Researcher: The target is a putative transcriptional regulator of the BolA superfamily, from Gammaproteobacteria.
Target sequence: MIEDIKNRLSEHFPDSDITVQGEGSHYDLQVISSAFDGVRPVKRQQMVYAAINDWIRDGALHAVNIKAISPSE
Starting nanobody, the first parent sequence: QVQLQESGGGLVQAGGSLRLSCAASGTTLSNKDVGWYRQAPGKERELVAGIWSDDSLYYADSVKSRFTISRDNAKNTVYLQMNSLKPEDTAVYYCAAIVFGDVAKFYWGQGTQVTVSS

Predicted starting complex, target first:
Amino acid sequence: MIEDIKNRLSEHFPDSDITVQGEGSHYDLQVISSAFDGVRPVKRQQMVYAAINDWIRDGALHAVNIKAISPSE
Amino acid sequence: QVQLQESGGGLVQAGGSLRLSCAASGTTLSNKDVGWYRQAPGKERELVAGIWSDDSLYYADSVKSRFTISRDNAKNTVYLQMNSLKPEDTAVYYCAAIVFGDVAKFYWGQGTQVTVSS
Repeated sequence: MIEDIKNRLSEHFPDSDITVQGEGSHYDLQVISSAFDGVRPVKRQQMVYAAINDWIRDGALHAVNIKAISPSE
Repeated sequence: QVQLQESGGGLVQAGGSLRLSCAASGTTLSNKDVGWYRQAPGKERELVAGIWSDDSLYYADSVKSRFTISRDNAKNTVYLQMNSLKPEDTAVYYCAAIVFGDVAKFYWGQGTQVTVSS
């Protein structure tokens, strides 16, 4: 599941640094991307969640925690 | 501080009904993905019903047509109406929601026990 999450996030954020940690159905996601430059933290988190929320909504994942970071920070 | 609190669990005979409530403080549930999960002893937690930010609904096949999820924004509460209960519905029921802030985090309630006797 970790590799599936990494691949999905890479498709949505092609020039990003992506860390996925966790096991079972609970994962911590960190995405570092220039797509977040000038974007408020809540919106960044929503962008990351939108990439994988189909898996939350069908029960394949139970929980994610998200850090979304601009490289210029 | 974000907190979710479930209530409405208890002991009920098969065929009976219960309504679970998930009340939130420190956040609103009105535009969030909210799910009801259950965990029976020795089993993994499973999503049984969800009400998403666009108000679309999800039900697991095992509970479809028997359970109804709804949201009351005025009370900041999500409900799970459980009808035609079966012994296999026995579990601890949890609500959960993702909340966006400094980081995005899933919050879980403490759980409420539902026991269905035959």
Structures and binding outcomes alike are computed here, not measured.

Researcher: Take A104M first, counting residues straight along the chain. A104 sits in CDR3, packs against the target's Q45 and I66, and pairs backbone to backbone with I66. If the parent sequence acquires this swap, which way would binding move?

Modeller: Downward, most likely. M104 keeps the I66 pairing, adds a backbone hydrogen bond to Q45 and reaches Y49 and V64. Elsewhere, the binder's F106 touches H62 but loses its backbone hydrogen bond to N65. That loss may matter, though the contacts don't settle it. The parent sequence stays as it is.

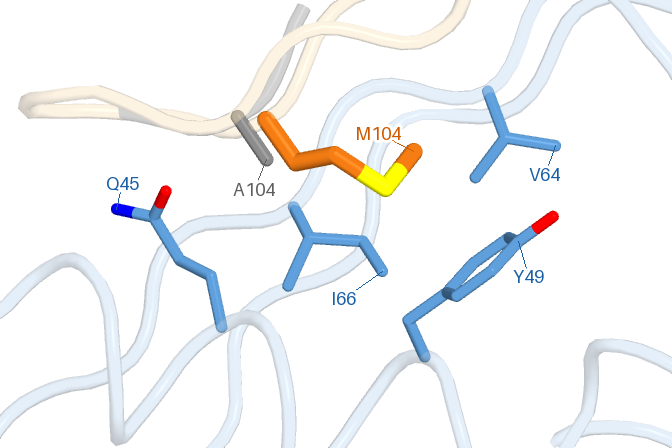
A104M, with the old side chain in gray, the new one in orange and target residues Q45, Y49, V64 and I66 in blue. Only one of the repeated predictions is pictured each time, with dashes for its possible hydrogen bonds; a bond that most other predictions lack is treated as absent in the text.

Researcher: Next, four swaps together: Y58K in CDR2, and V103Q, A104L and F106I in CDR3. Y58 only grazes the target's R57 and D58, while V103 packs on K67. A104 has the contacts just described. F106 lies against I56, A63 and V64, with a backbone hydrogen bond to N65. Is predicted binding impaired?

Modeller: Not at all; it's predicted to improve. K58 stays close to D58, and Q103's side chain hydrogen-bonds to the backbone of I66. L104 packs on Y49 and I66, with a backbone hydrogen bond to Q45, and I106 rests on I56 and H62. The binder's Y37, in the framework, moves from H62 to R57 and G59. Q103 can form a polar bond that valine's side chain can't, but no single swap earns the credit. All four carry forward.

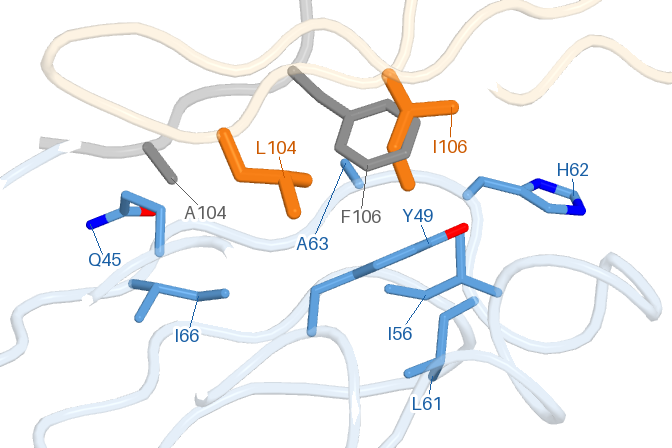
A104L and F106I, with target residues Q45, Y49, I56, L61, H62, A63 and I66.

Researcher: Now I106L, one greasy side chain for another of equal size. I106 packs on the target's I56, in a helix, and H62, in a loop. Would you expect the swap to destabilise the complex?

Modeller: Yes, the complex is likely destabilised, and by a large margin. L106 actually touches more, adding A63 and V64. Meanwhile Y37 loses its packing on R57, and Q103 its hydrogen bond to the backbone of I66. Those losses may contribute, but the contacts don't fully explain so large a drop. I106 stays.

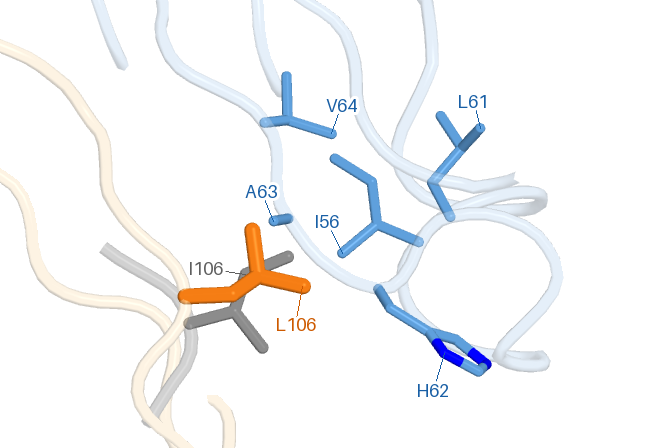
I106L, with target residues I56, L61, H62, A63 and V64.

Researcher: Another CDR3 group: I98N, F100L, L104P and I106A. I98 packs on the target's Y49 and I56, F100 on Q45, Q46 and Y49. L104 covers Y49 and I66 and bonds to Q45 through its backbone; I106 sits on I56 and H62. What consequence do you predict for binding?

Modeller: Binding becomes far weaker. The model can't place this variant on the target with any confidence, so there are no new contacts to read. Several greasy side chains shrink or turn polar at once, a likely cause, but the blame can't be divided. The parent sequence is unchanged.

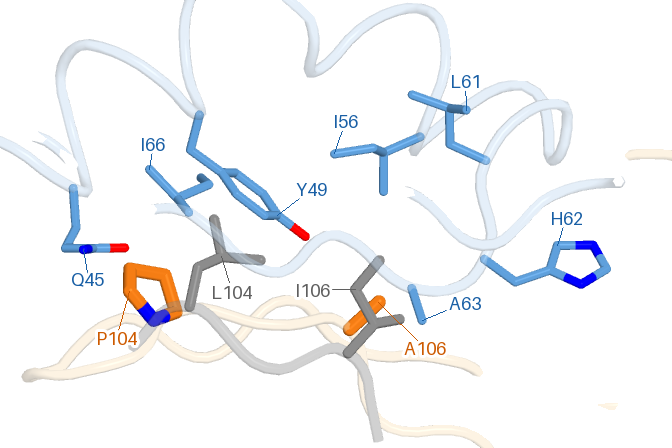
L104P and I106A, with target residues Q45, Y49, I56, L61, H62, A63 and I66.

Researcher: L104Q isolates one of those positions. L104 packs on the target's Y49 and I66, with its backbone hydrogen-bonded to Q45. Does the swap bring stronger predicted binding than the parent sequence?

Modeller: No, binding weakens greatly in the prediction. Q104 keeps the backbone bond and the I66 contact, but packs on Q45 rather than Y49. Q103 also loses its bond to the backbone of I66. Probably a polar side chain is a poor match for a spot shared with greasy I66. L104 stays.

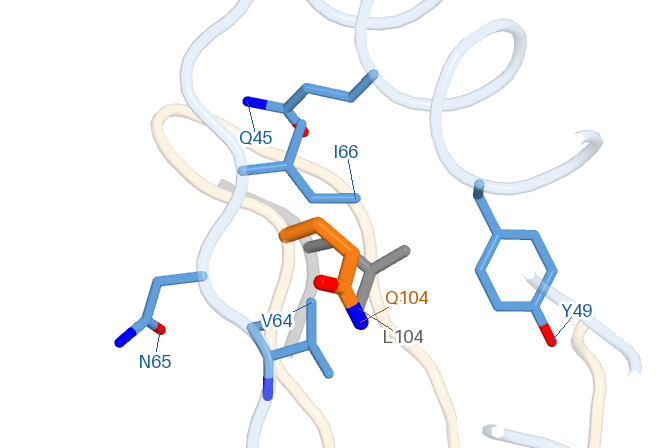
L104Q, with target residues Q45, Y49, V64, N65 and I66.

Researcher: I98V trims a CDR3 side chain slightly. I98 lies against the target's Y49 and I56, both helical. How would the swap change the interaction?

Modeller: It would strengthen it, by prediction. V98 still packs on Y49 but lets go of I56. The contacts alone don't explain a gain; perhaps the slightly smaller side chain simply fits better here. V98 joins the parent sequence.

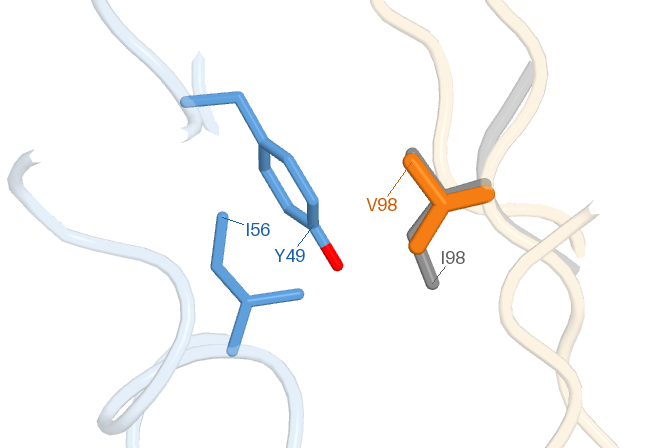
I98V, with target residues Y49 and I56.

Researcher: With I106 on the target's I56 and H62, I106G strips the side chain off altogether. Which direction would binding move?

Modeller: Downward, most likely, and a long way. G106 pairs backbone to backbone with V64, and L104 does the same with I66. Yet Y37 lets go of R57, L47 of D58 and D102 of P41. Losing the greasy side chain probably costs more than the extra backbone bonds return. I106 stays.

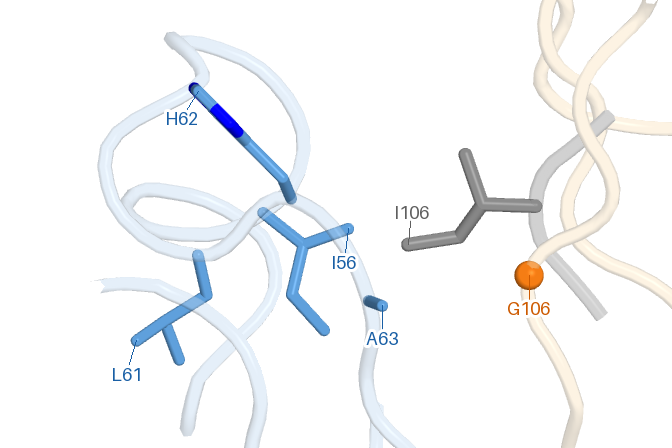
I106G, with target residues I56, L61, H62 and A63.

Researcher: F100I replaces an aromatic ring in CDR3 with a smaller, branched side chain. F100 packs on the target's helical Q45, Q46 and Y49. Is predicted binding impaired?

Modeller: No, it's predicted to be enhanced. I100 packs on the same three residues, so the listed contacts don't say why. They do suggest that the ring isn't needed to cover this patch. I100 carries forward.

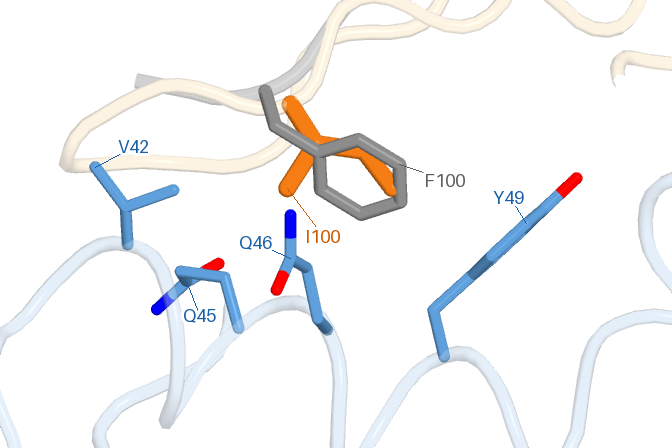
F100I, with target residues V42, Q45, Q46 and Y49.

Researcher: L104D puts a negative charge where L104 packs on the target's Y49 and I66 and bonds to Q45 through its backbone. Would you expect it to destabilise the complex?

Modeller: Yes, the complex is likely destabilised, and severely. No dependable placement emerges, so D104's contacts can't be described. A charged side chain is probably costly beside greasy I66, in keeping with the poor result for glutamine. L104 stays.

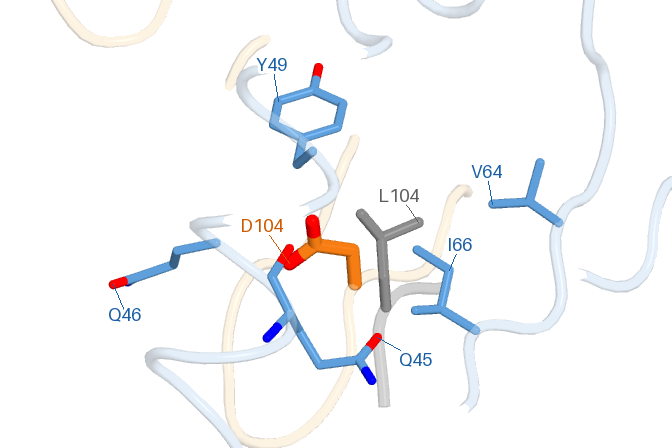
L104D, laid onto the earlier design's pose, with target residues Q45, Q46, Y49, V64 and I66.

Researcher: Turning to CDR1, D33 hydrogen-bonds to the target's Y49, packs on it, and forms a salt bridge with R57. What consequence does D33V have for predicted binding?

Modeller: Binding becomes far weaker. The model finds no reliable pose for the variant. Valine can neither pair with R57's positive charge nor hydrogen-bond to Y49 through its side chain, which is the likely reason. D33 stays.

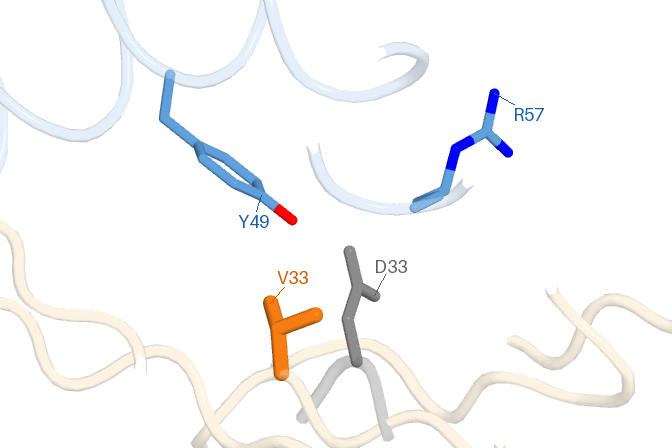
D33V, with target residues Y49 and R57.

Researcher: Next, D33S comes with three CDR3 swaps: G101S, D102G and Q103R. D33 holds the target's Y49 and R57, and D102 packs on P41. G101 only skims P41, V42 and Q45, and Q103 skims Q45 and I66. Does this bring stronger predicted binding?

Modeller: No, binding weakens greatly in the prediction. The binder shifts on the target, and none of the four new residues keeps a steady contact. K58 also loses its salt bridge with D58, and I100 its packing on Q45. Losing D33's negative charge is a plausible contributor, but the swaps can't be separated. The parent sequence stands.

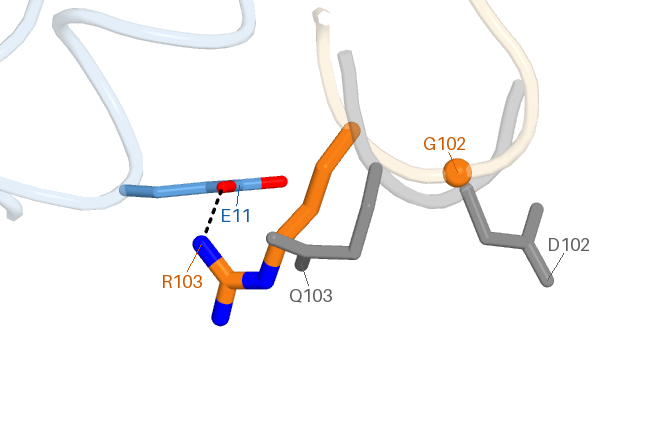
D102G and Q103R, with the old binder laid onto the new pose and target residue E11 drawn.

Researcher: D33K reverses the charge at the CDR1 position that bridges to the target's R57 and bonds to Y49. How would it change the interaction?

Modeller: It would weaken it severely, by prediction, with no trustworthy pose to inspect. Lysine and R57 are both positive, so repulsion probably replaces the salt bridge. D33 stays.

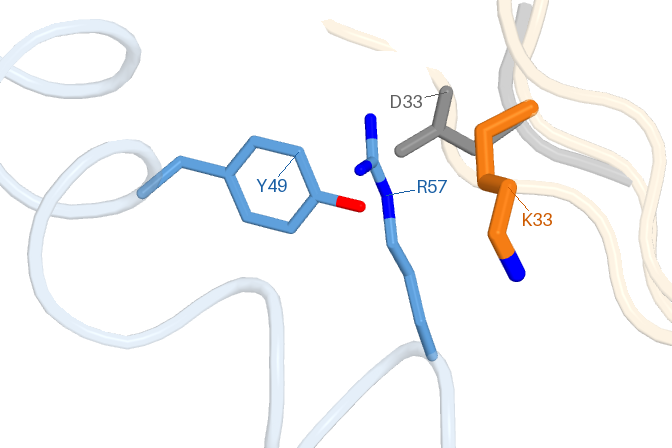
D33K, laid onto the earlier design's pose, with target residues Y49 and R57.

Researcher: D33E now arrives with W52M, Q103S and L104S. D33 holds the target's Y49 and R57, and W52, in CDR2, packs on R57. Q103 grazes Q45 and I66; L104 packs on Y49 and I66 and bonds to Q45 through its backbone. Which direction would binding move?

Modeller: Downward, most likely, and far. The variant gets no credible pose. Serine at 104 is small and polar where leucine is greasy, a likely part of the trouble, but the four swaps are tangled together. None is adopted.

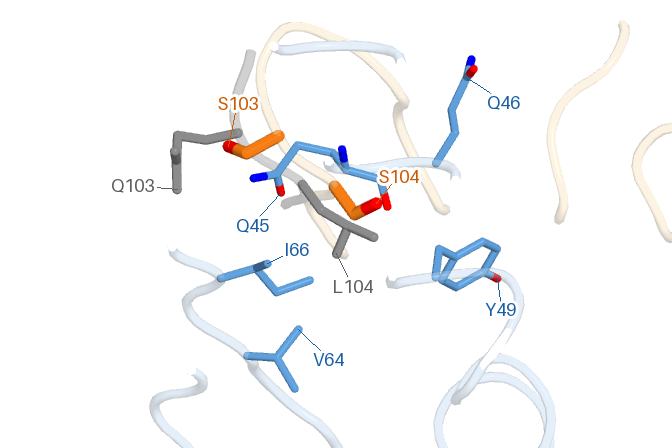
Q103S and L104S, laid onto the earlier design's pose, with target residues Q45, Q46, Y49, V64 and I66.

Researcher: What about D33L, D102I, Q103E and L104I together? The old residues touch the target's Y49 and R57 from 33, P41 from 102, Q45 and I66 lightly from 103, and Y49, I66 and Q45 from 104. Is predicted binding impaired?

Modeller: Yes, badly impaired, and again the pose can't be trusted. L33 has no charge to offer R57, which probably hurts as it does with valine. What the other three contribute is unknown. The parent sequence holds.

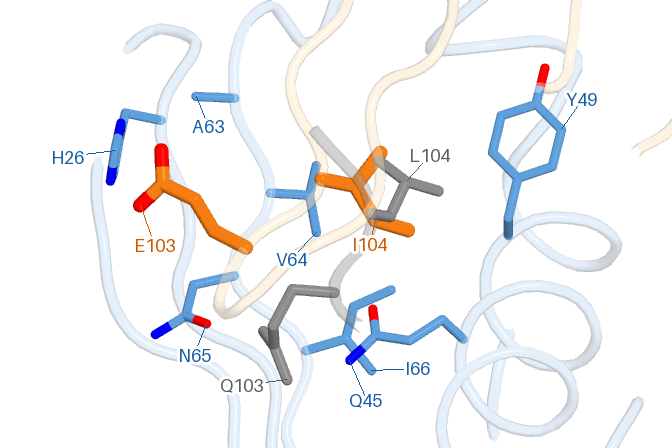
Q103E and L104I, with target residues H26, Q45, Y49, A63, V64, N65 and I66.

Researcher: Another four: D33S, V98P, L104I and I106L. D33 bridges to the target's R57 and bonds to Y49, and V98 packs on Y49. L104 covers Y49 and I66, with its backbone bond to Q45, and I106 covers I56 and H62. Would you expect this to destabilise the complex?

Modeller: Yes, the complex is likely destabilised, by a large margin, and no pose is secure enough to read. Serine gives up D33's charge, and I106L is already predicted to be harmful alone. Either could contribute; the group doesn't say how much. Nothing carries forward.

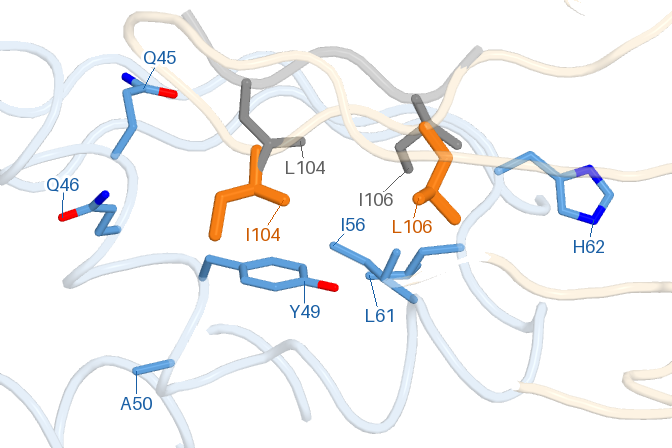
L104I and I106L, laid onto the earlier design's pose, with target residues Q45, Q46, Y49, A50, I56, L61 and H62.

Researcher: D33E by itself lengthens the side chain but keeps the negative charge facing the target's R57 and Y49. What consequence do you predict for binding?

Modeller: Practically none; binding is expected to stay about the same. E33 keeps the salt bridge with R57 and both the hydrogen bond and the packing on Y49. Y37's side chain also bonds to the backbone of I56. The retained charge probably explains the tie. With no gain, D33 remains in the parent sequence.

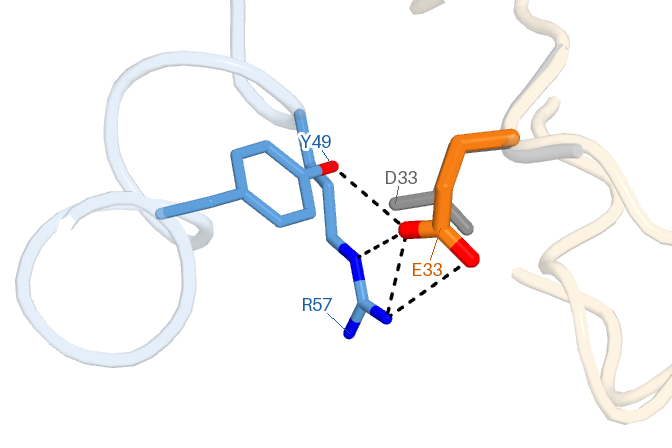
D33E, with target residues Y49 and R57.

Researcher: K58Y, V98I, I100L and I106F come together. K58 forms a salt bridge with the target's D58, and V98 packs on Y49. I100 covers Q45, Q46 and Y49; I106 covers I56 and H62. Does this give stronger predicted binding?

Modeller: No, it's predicted to be far weaker, without a usable pose. Tyrosine can't replace lysine's charge beside D58, one possible cause among four. The parent sequence is kept.

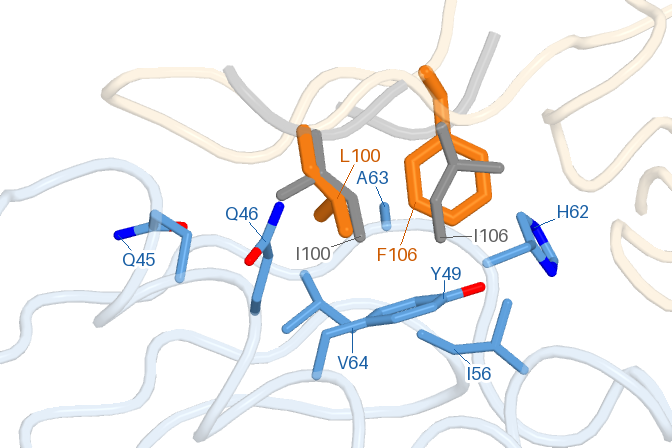
I100L and I106F, with target residues Q45, Q46, Y49, I56, H62, A63 and V64.

Researcher: Then D33Q, I100S, L104R and I106L. D33 holds the target's R57 and Y49, I100 packs on Q45, Q46 and Y49, L104 on Y49 and I66, and I106 on I56 and H62. How would these change the interaction?

Modeller: They would weaken it greatly, by prediction, and the model commits to no pose. The group removes a useful negative charge and puts a positive one in a greasy spot, both likely harmful, though not separable here. All four are dropped.

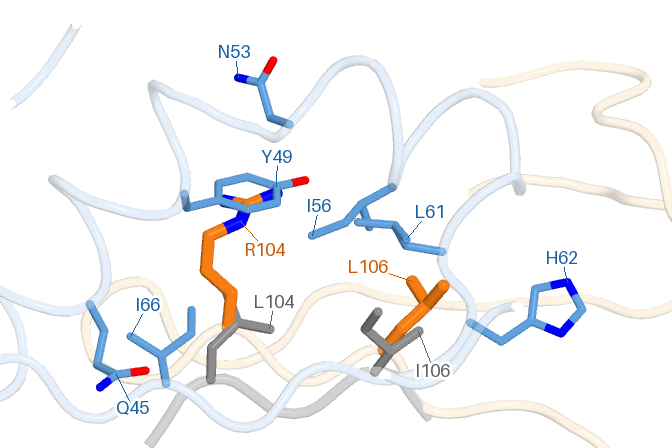
L104R and I106L, laid onto the earlier design's pose, with target residues Q45, Y49, N53, I56, L61, H62 and I66.

Researcher: I106Q puts a polar side chain where I106 packs on the target's I56 and H62. Which direction would binding move?

Modeller: Downward, most likely, and steeply. Q106 only brushes I56, L61, H62 and A63. D102 gains a backbone hydrogen bond to Q45, but Y37 loses its packing on R57. Glutamine is probably too polar to replace isoleucine's greasy contact. I106 stays.

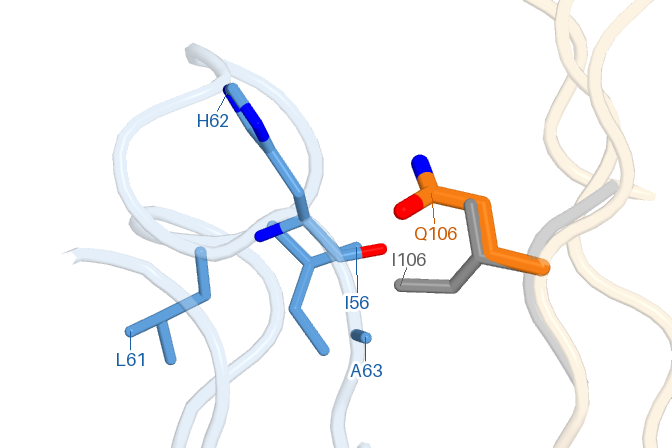
I106Q, with target residues I56, L61, H62 and A63.

Researcher: Which sequence is the overall best?

Modeller: The parent sequence as it stands after F100I, predicted to bind far more strongly than the start. It carries Y58K, I98V, F100I, V103Q, A104L and F106I.
Final sequence: QVQLQESGGGLVQAGGSLRLSCAASGTTLSNKDVGWYRQAPGKERELVAGIWSDDSLKYADSVKSRFTISRDNAKNTVYLQMNSLKPEDTAVYYCAAVVIGDQLKIYWGQGTQVTVSS

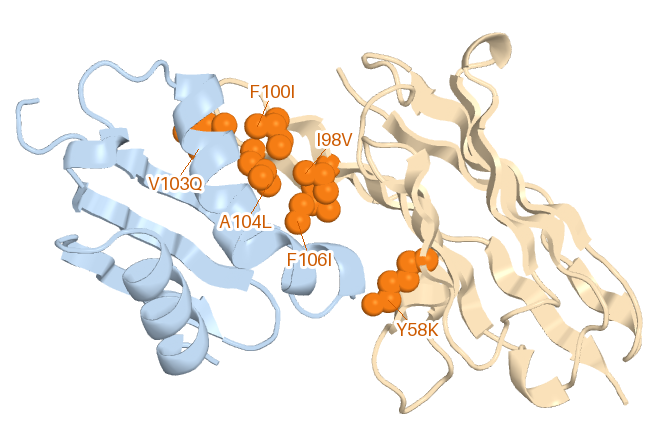
The whole final complex, with the target in pale blue, the binder in pale orange and the side chains that differ from the start as orange spheres.

Researcher: So what does this target want from a binder?

Modeller: The predictions favor an acid at binder position 33, facing the target's R57 and Y49. Aspartate and glutamate come out level, while valine and lysine each fail alone.

At 104, they favor leucine against Y49 and I66. Glutamine and aspartate fail there, but greasiness isn't sufficient: methionine does worse than the original alanine in the starting sequence. At 106, isoleucine suits I56 and H62. Leucine, glycine and glutamine all fail alone, so both greasy character and exact shape seem to count.

Around Y49, modest branched side chains do well: valine beats isoleucine at 98, and isoleucine beats phenylalanine at 100. Lysine at 58, near D58, and glutamine at 103 arrive in a favorable group, so their separate value is unproven. Y37, W52 and W108 also touch the target, but no swap tests them alone.

What to avoid is losing the negative charge at 33, or placing polar or charged side chains at 104 or polar ones at 106. Extra contacts aren't a reliable guide either: I106L gains them and is still predicted to bind far more weakly.